# A minibinder against a Flavobacteriaceae non-heme haloperoxidase

The binder covers a surface of helices and loops on a non-heme haloperoxidase from Flavobacteriaceae, where a hydrophobic patch is bordered by polar, mostly acidic side chains. All structures and outcomes described here are computed predictions, and none has been measured experimentally.

Target sequence: MSFIETTSVEKEKPIKLFYEDYGKGKPVILIHGWPLSHRMWEYQIETLVNEGFRVIAYDRRGFGDSDKPWEEYNYDILAKDLHDIIEKLTLTQVSIIGFSMGGGEVARYIGKYGTKKLLKAGLISAVPPYMLKTKDNPEGIEEDVFEGFKKEIRKDRAAFLENFGQQFVNFEENKDKVSKQQLHYCWTIATKASAKATLDCIDAFGYTDFREDLKKFDIPTLVVHGDADEIVPIKTAGEKSDNMLSNSTYKVIEGGPHGIVFTHKEQVNKIVVDFLKS

Starting binder, 64 residues: SSISSASASLLFFAKLLLRMAARYAESSSSGSDGSDDRAYVEKLLDRAARLLERAREREEEERR

The predicted pose of the binder on its target:
Amino acid sequence: MSFIETTSVEKEKPIKLFYEDYGKGKPVILIHGWPLSHRMWEYQIETLVNEGFRVIAYDRRGFGDSDKPWEEYNYDILAKDLHDIIEKLTLTQVSIIGFSMGGGEVARYIGKYGTKKLLKAGLISAVPPYMLKTKDNPEGIEEDVFEGFKKEIRKDRAAFLENFGQQFVNFEENKDKVSKQQLHYCWTIATKASAKATLDCIDAFGYTDFREDLKKFDIPTLVVHGDADEIVPIKTAGEKSDNMLSNSTYKVIEGGPHGIVFTHKEQVNKIVVDFLKS
Amino acid sequence: SSISSASASLLFFAKLLLRMAARYAESSSSGSDGSDDRAYVEKLLDRAARLLERAREREEEERR
Repeated sequence: MSFIETTSVEKEKPIKLFYEDYGKGKPVILIHGWPLSHRMWEYQIETLVNEGFRVIAYDRRGFGDSDKPWEEYNYDILAKDLHDIIEKLTLTQVSIIGFSMGGGEVARYIGKYGTKKLLKAGLISAVPPYMLKTKDNPEGIEEDVFEGFKKEIRKDRAAFLENFGQQFVNFEENKDKVSKQQLHYCWTIATKASAKATLDCIDAFGYTDFREDLKKFDIPTLVVHGDADEIVPIKTAGEKSDNMLSNSTYKVIEGGPHGIVFTHKEQVNKIVVDFLKS
Repeated sequence: SSISSASASLLFFAKLLLRMAARYAESSSSGSDGSDDRAYVEKLLDRAARLLERAREREEEERR
């Protein structure tokens, strides 16, 4: 087990992040979605390592095997964690790929730290540009949806996460692509997260505006999104990100739910490999 | 009178889908090329209906 000590502290101790680091070659960092862990990347890690990449997959603070501080869970801190990983591993020409909430780390990192250390970026079912409905973001999601998530989690987090897992993959439509065992496995990953982090990260991905961060993208960027995503709607997110990015490769997964890394893993793997080698 | 946490979660997601459907219906009514949006709205409504039925079934199971 490997840990990176971040430059952030809680009670005078460095916050430690768990990571796995496999293979040799050009480095790729994989950033997981809410409320999972690096373990969600299982099928991508094997494929990328076999294709000759070095793959680094870490657990966000509050999740998986990383430290679970009570505070803070905002994208400035989350992007600083990514920055600490890149610096502590002395990475250059690294590609960073974020799923869902993890796309926010990609965007905020680029917005705060630029692209000098980066080769390519990837956004898969990702939350940028901006999930919240406002007057100048009418395709966004109403605030009471995010507040509703928090209410249901406070009521019964384990039950919420089970139902969320089915919505995550549109299970009734994708029974031929994802098993009940896969859903249960994801549920066990999700329940290991800090309850506090689970709640606070809803505020992070629901209310953070990444539109200015996206303007700073000056490297090749992959955008992959399912057109049946019922958690992060394609018209709220992936379609708008593609429209805002100057050098994007946009791939729509027909019939794809939010969890396309599970339901459409072969298609997603080929898209990611082709993009990283292009 | 009270509903289970599992049923409440299903109702919550059904509400989300219904709001998405309403938003795309508003968008398609303002555009001349709305056939793709109408098909998407129908899919969202069908999905919401299935979630509502599951919530009803779980409430019936709990009363047993």

On the binder's first helix, Phe12, Phe13 and Leu16 cover a patch that includes target Val145, Phe149 and Phe164. The second helix presents arginines to target Glu172, Glu173 and Glu230. Each mutant is made from and compared with the template, meaning the best design so far.

## The loops around target Pro233 and Glu139

S2E/M20F is predicted to bind more tightly than the starting design and becomes the template. Binder Met20 rests on target Pro233, whereas Phe20 reaches both Pro233 and Glu230. Binder position 2 makes no lasting contact in either form, so the broad aromatic ring is the likelier contributor, although it is not tested alone.

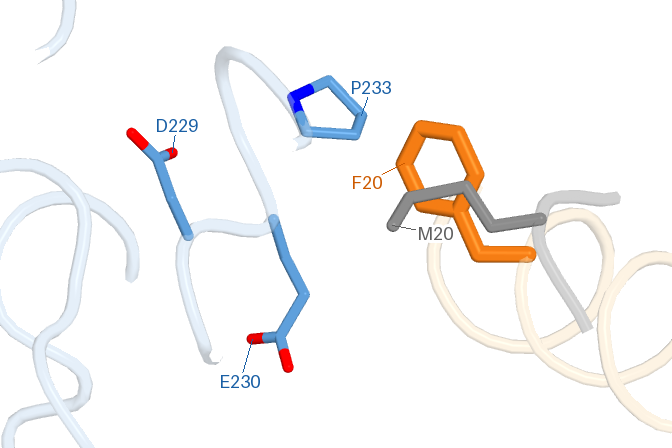
Binder substitution M20F beside target Asp229, Glu230 and Pro233, with the old side chain gray, the new one orange and target residues blue. The close-ups each come from a single predicted structure, whose polar contacts are dashed; some don't hold up in repeat predictions, and the text doesn't count them.

With R23N/S32G/L51K, computed binding goes up, and all three substitutions are kept. Binder Arg23 hydrogen-bonds to the backbone of target Glu139, while the shorter Asn23 bonds to target Lys133 and Glu142, a pairing that suits an amide able to both accept and donate. Binder Leu51 only grazes target Gln167, but Lys51 hydrogen-bonds to it and forms a salt bridge with target Glu230. Binder position 32 has no steady partner. The binder also shifts, bringing its Tyr40 onto target Ile234, so the gain may have several sources.

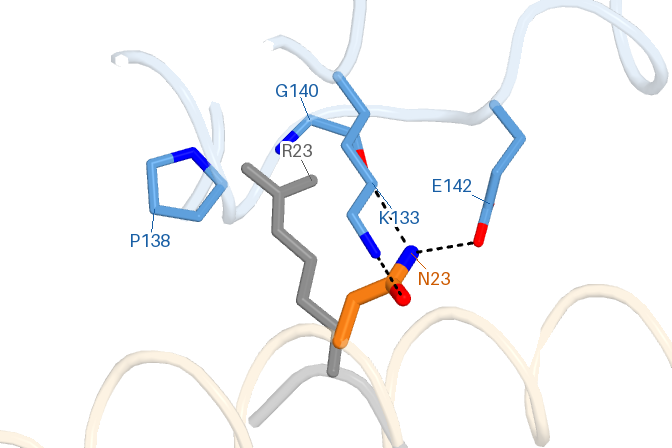
R23N near target Lys133, Gly140 and Glu142, with the old binder laid onto the new pose.

F20K/R54K is predicted to be strongly deleterious and is discarded. In the template, binder Phe20 lies against target Ile141 and Pro233, and binder Arg54 pairs with target Glu172. The mutant cannot be placed reliably, so its contacts are unknown. One plausible cost is putting a charged lysine into a largely nonpolar site.

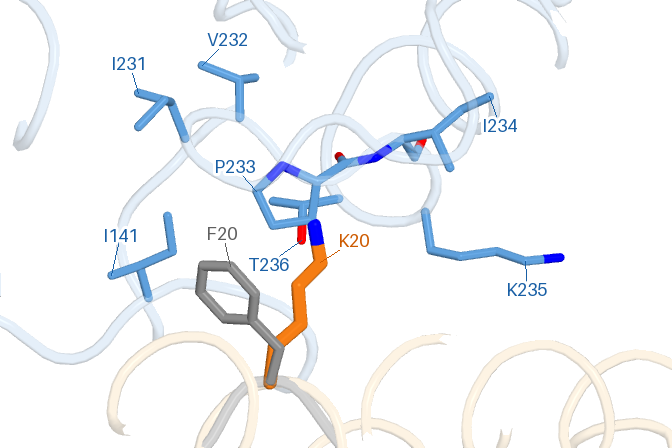
F20K laid onto the earlier pose, among target residues including Ile141, Pro233 and Lys235.

Y24V/G31R is predicted to be beneficial and gives the next template. Binder Val24 gives up the contacts of Tyr24 with target Glu139 and Lys235, but binder Arg31 forms a salt bridge to Glu139 where glycine offered nothing. Binder Phe20 meanwhile trades target Ile141 for Lys235. The new charge pair may outweigh the lost packing.

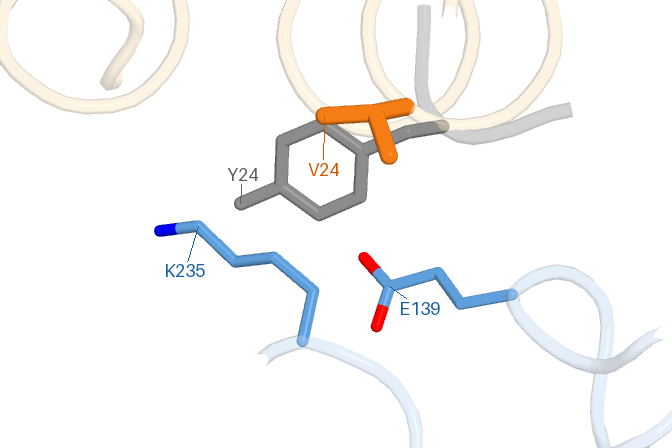
Y24V beside target Glu139 and Lys235.

## The target helices carrying Val145 and Asn163

Computed binding goes down with A6L/R31E, and the template stands. Binder Leu6 brushes target Asn163 and Gln166, adding little to the faint contact of Ala6 with Asn163. Binder Glu31 loses the salt bridge to target Glu139, as expected for a like charge. Either substitution could contribute to the decline.

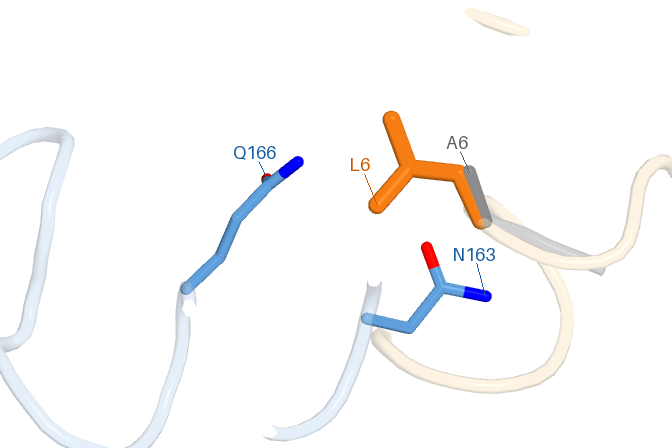
A6L beside target Asn163 and Gln166.

The A6F/R19L/D36K/E59D mutant is predicted to bind far more weakly and is set aside. Binder Phe6 hardly engages target Asn163 and Gln166, while binder Leu19 loses the salt bridge of Arg19 to target Asp144 and finds no replacement. Binder positions 36 and 59 have no stable contacts before or after. Binder Asn23 and Arg31 also lose their links to target Glu142 and Glu139, respectively, suggesting a disturbance that spreads along the first helix.

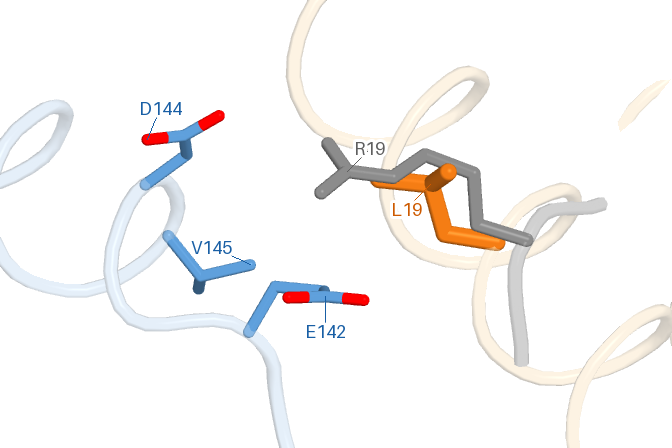
R19L near target Glu142, Asp144 and Val145.

For L16A/R19L, computed binding goes up, and the pair is carried forward. Binder Ala16 keeps the contact that leucine made with target Val145. Binder Leu19 again gives up target Asp144, but now lies against Glu142. Binder Phe12 gains contact with target Gly148, and binder Phe20 with target Gly140 and Thr236. A smaller residue at position 16 may let the helix settle closer. R19L thus appears in both a loss and a gain, a reminder that a mutant's outcome need not describe each of its substitutions.

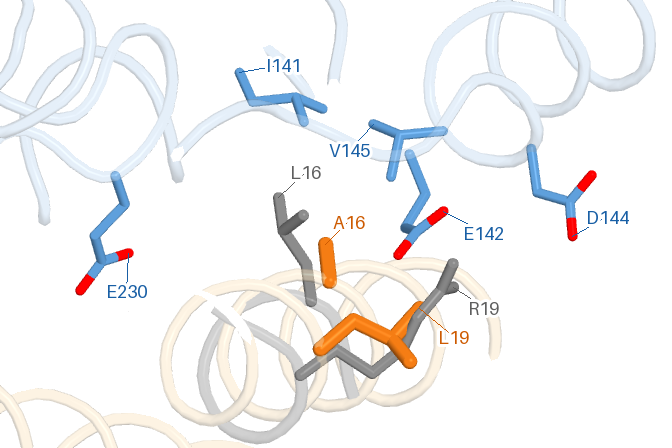
L16A and R19L among target residues including Glu142, Asp144 and Val145.

## The binder's second helix and the acidic rim

Y40W/R47L sends computed binding sharply down and is not kept. Binder Trp40 retains the packing of Tyr40 against target Ile234 and Lys235, adding Pro233 and a hydrogen bond to the Asp227 backbone. Binder Leu47 touches target Glu173 and Glu230 but cannot form the salt bridge that Arg47 makes with Glu230. Placing a nonpolar side chain between carboxylates may cost more than the tryptophan's extra contacts return.

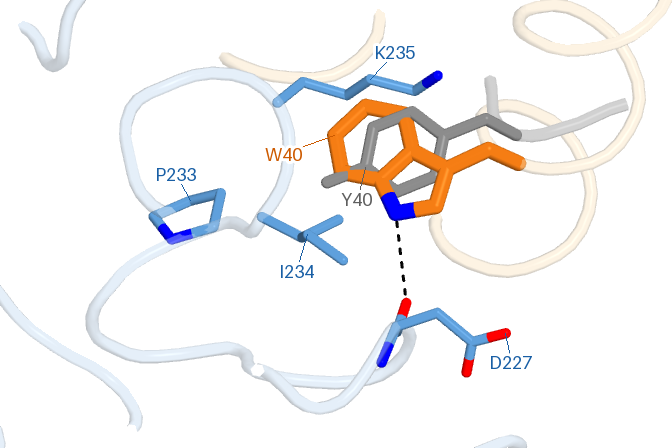
Y40W beside target Asp227, Pro233, Ile234 and Lys235.

A6F/D36R/R54Q is predicted to be deleterious, leaving the template unchanged. Binder Phe6 packs against target Asn163 and Gln166 more fully than alanine does, and binder position 36 still has no partner. Binder Gln54 touches target Glu172 without the former salt bridge. Binder Asn23 and Ser27 lose hydrogen bonds to target Glu142 and Glu139, respectively, so bulk at one end of the first helix may unsettle the other.

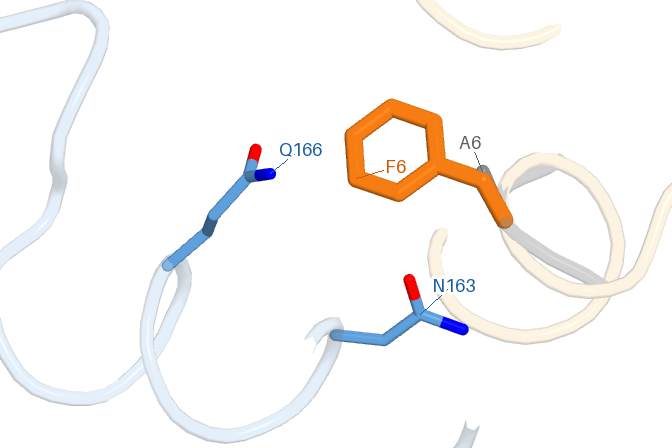
A6F beside target Asn163 and Gln166.

S27A/A39R/R50Q/R54Q is predicted to bind more tightly and becomes the template. Binder Ala27 loses the serine's hydrogen bond to target Glu139 but nestles against both Pro138 and Glu139. Binder Gln50 and Gln54 surrender salt bridges to target Glu173 and Glu172, respectively, while binder Arg47 picks up Glu173. Binder position 39 makes no steady contact. The two lost bridges appear dispensable here, though the gain cannot be assigned to one substitution.

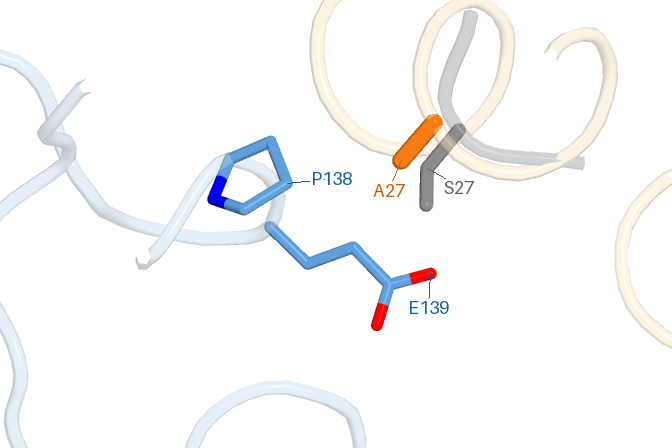
S27A beside target Pro138 and Glu139.

## The face and flanks of the binder's first helix

With L10P/F12T/L17N/N23D, computed binding falls steeply, and the mutant is dropped. No reliable bound arrangement emerges. In the template, binder Leu10 skims target Gln167, binder Phe12 covers target Val145, Gly148 and Phe149, and binder Leu17 meets target Glu230. Proline probably disrupts the helix, threonine and asparagine offer less nonpolar surface, and binder Asp23 lacks the side-chain donor that Asn23 can offer target Glu142.

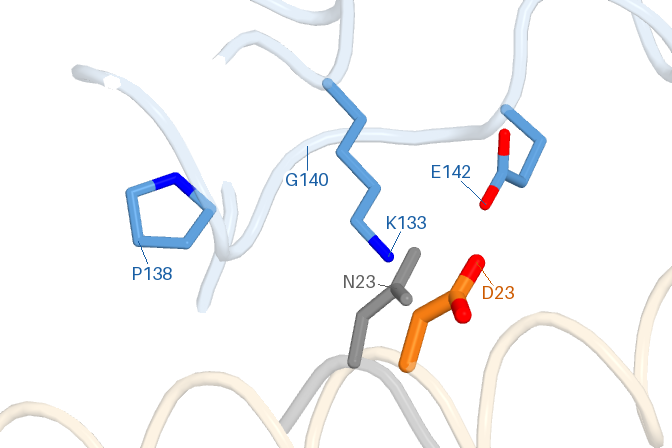
N23D near target Lys133, Pro138, Gly140 and Glu142.

A8K/S30R is predicted to be neutral and is not adopted. Neither original binder residue contacts the target steadily. Binder Lys8 approaches the like-charged target Lys155 at no evident net cost, and binder Arg30 finds no partner.

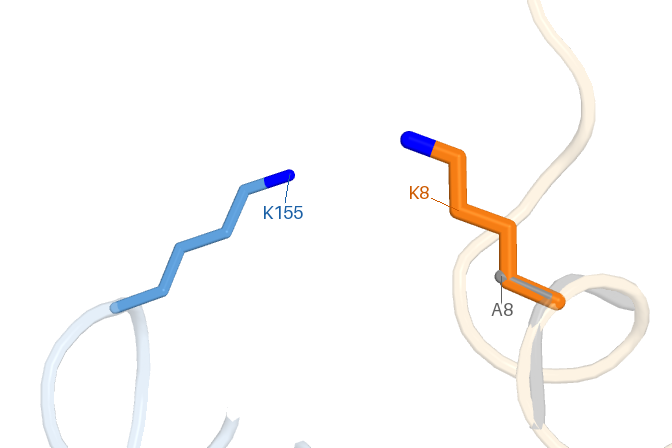
A8K near target Lys155.

K15R/D36R/E57R leaves computed binding about the same, so the template is retained. Binder Arg15 gains a salt bridge to target Asp144 that Lys15 lacks, while binder positions 36 and 57 stay unengaged. A charge pair at this edge may add little because water competes for both partners.

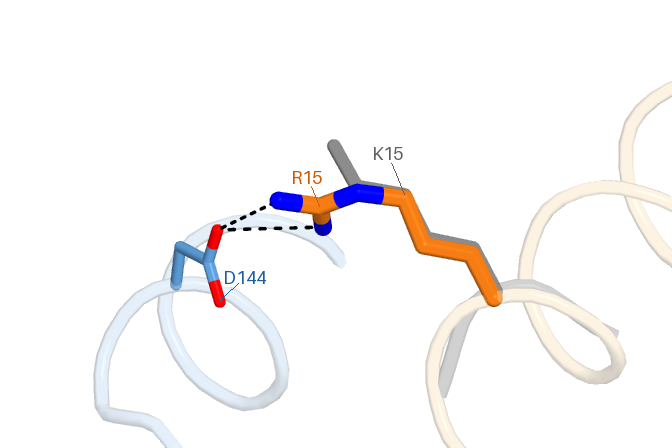
K15R beside target Asp144.

The A6I/N23K mutant is predicted to bind much more weakly and is rejected. Its placement is too uncertain to assign contacts. In the template, binder Asn23 hydrogen-bonds to target Lys133, Glu142 and the Gly140 backbone, and a lysine would probably disrupt this network and repel Lys133. Binder Ile6 may also fit poorly where alanine just touches target Asn163.

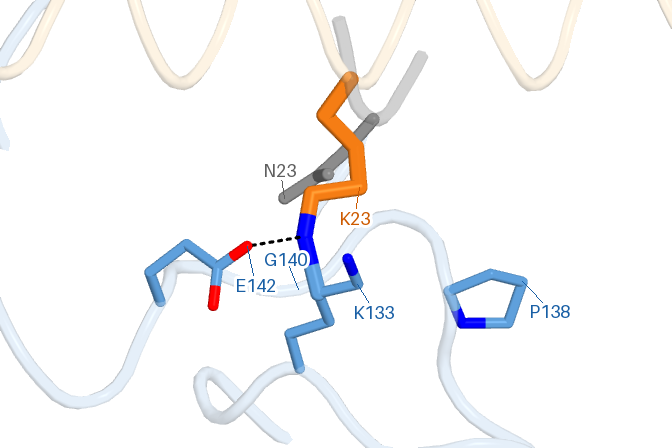
N23K near target Lys133, Pro138, Gly140 and Glu142.

A6L/A16M is predicted to be deleterious and is not carried forward. Binder Leu6, like alanine, makes only glancing contact. Binder Met16 reaches target Ile141 and Ile231 as well as Val145, the partner of Ala16. These added contacts do not explain the decline, although crowding at either position is possible.

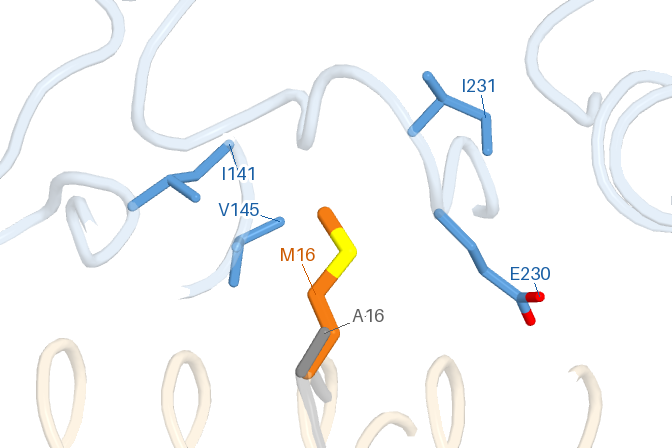
A16M among target Ile141, Val145, Glu230 and Ile231.

## The whole interface

The best design is the template established by S27A/A39R/R50Q/R54Q, which also carries S2E/M20F, R23N/S32G/L51K, Y24V/G31R and L16A/R19L. It is predicted to bind far more tightly than the starting design, and its interface is modelled with confidence.

Final binder: SEISSASASLLFFAKALLLFAANVAEASSSRGDGSDDRRYVEKLLDRAAQKLEQAREREEEERR

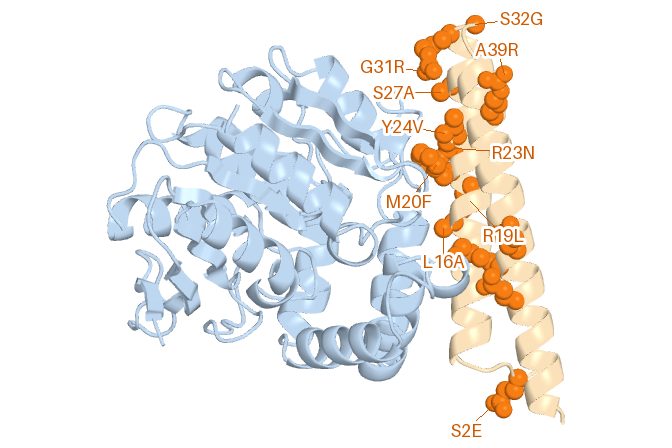
The final complex, with the target pale blue, the binder pale orange and side chains that differ from the start as orange spheres.

The predictions favor a first helix with aromatic anchors: binder Phe12 and Phe13 over the patch around target Phe149, and binder Phe20 against target Pro233. Small alanines suit binder positions 16 and 27, facing target Val145 and Pro138, and a neutral amide at binder position 23 links target Lys133 and Glu142. Around this core, the favored design sets binder Tyr40 on target Ile234 and Lys235 and places positive charge selectively, with binder Arg31 at target Glu139 and binder Arg47 and Lys51 at target Glu230.

Because substitutions always come in groups, the features to avoid are inferences. Every mutant that enlarges binder Ala6 is predicted to bind more weakly. So are those that replace binder Phe20 or Asn23 with a charged residue, remove the positive charge at binder position 31 or 47, or introduce proline and polar residues into the hydrophobic face. Extra positive charge or an added salt bridge on the flank of the first helix brings no predicted benefit.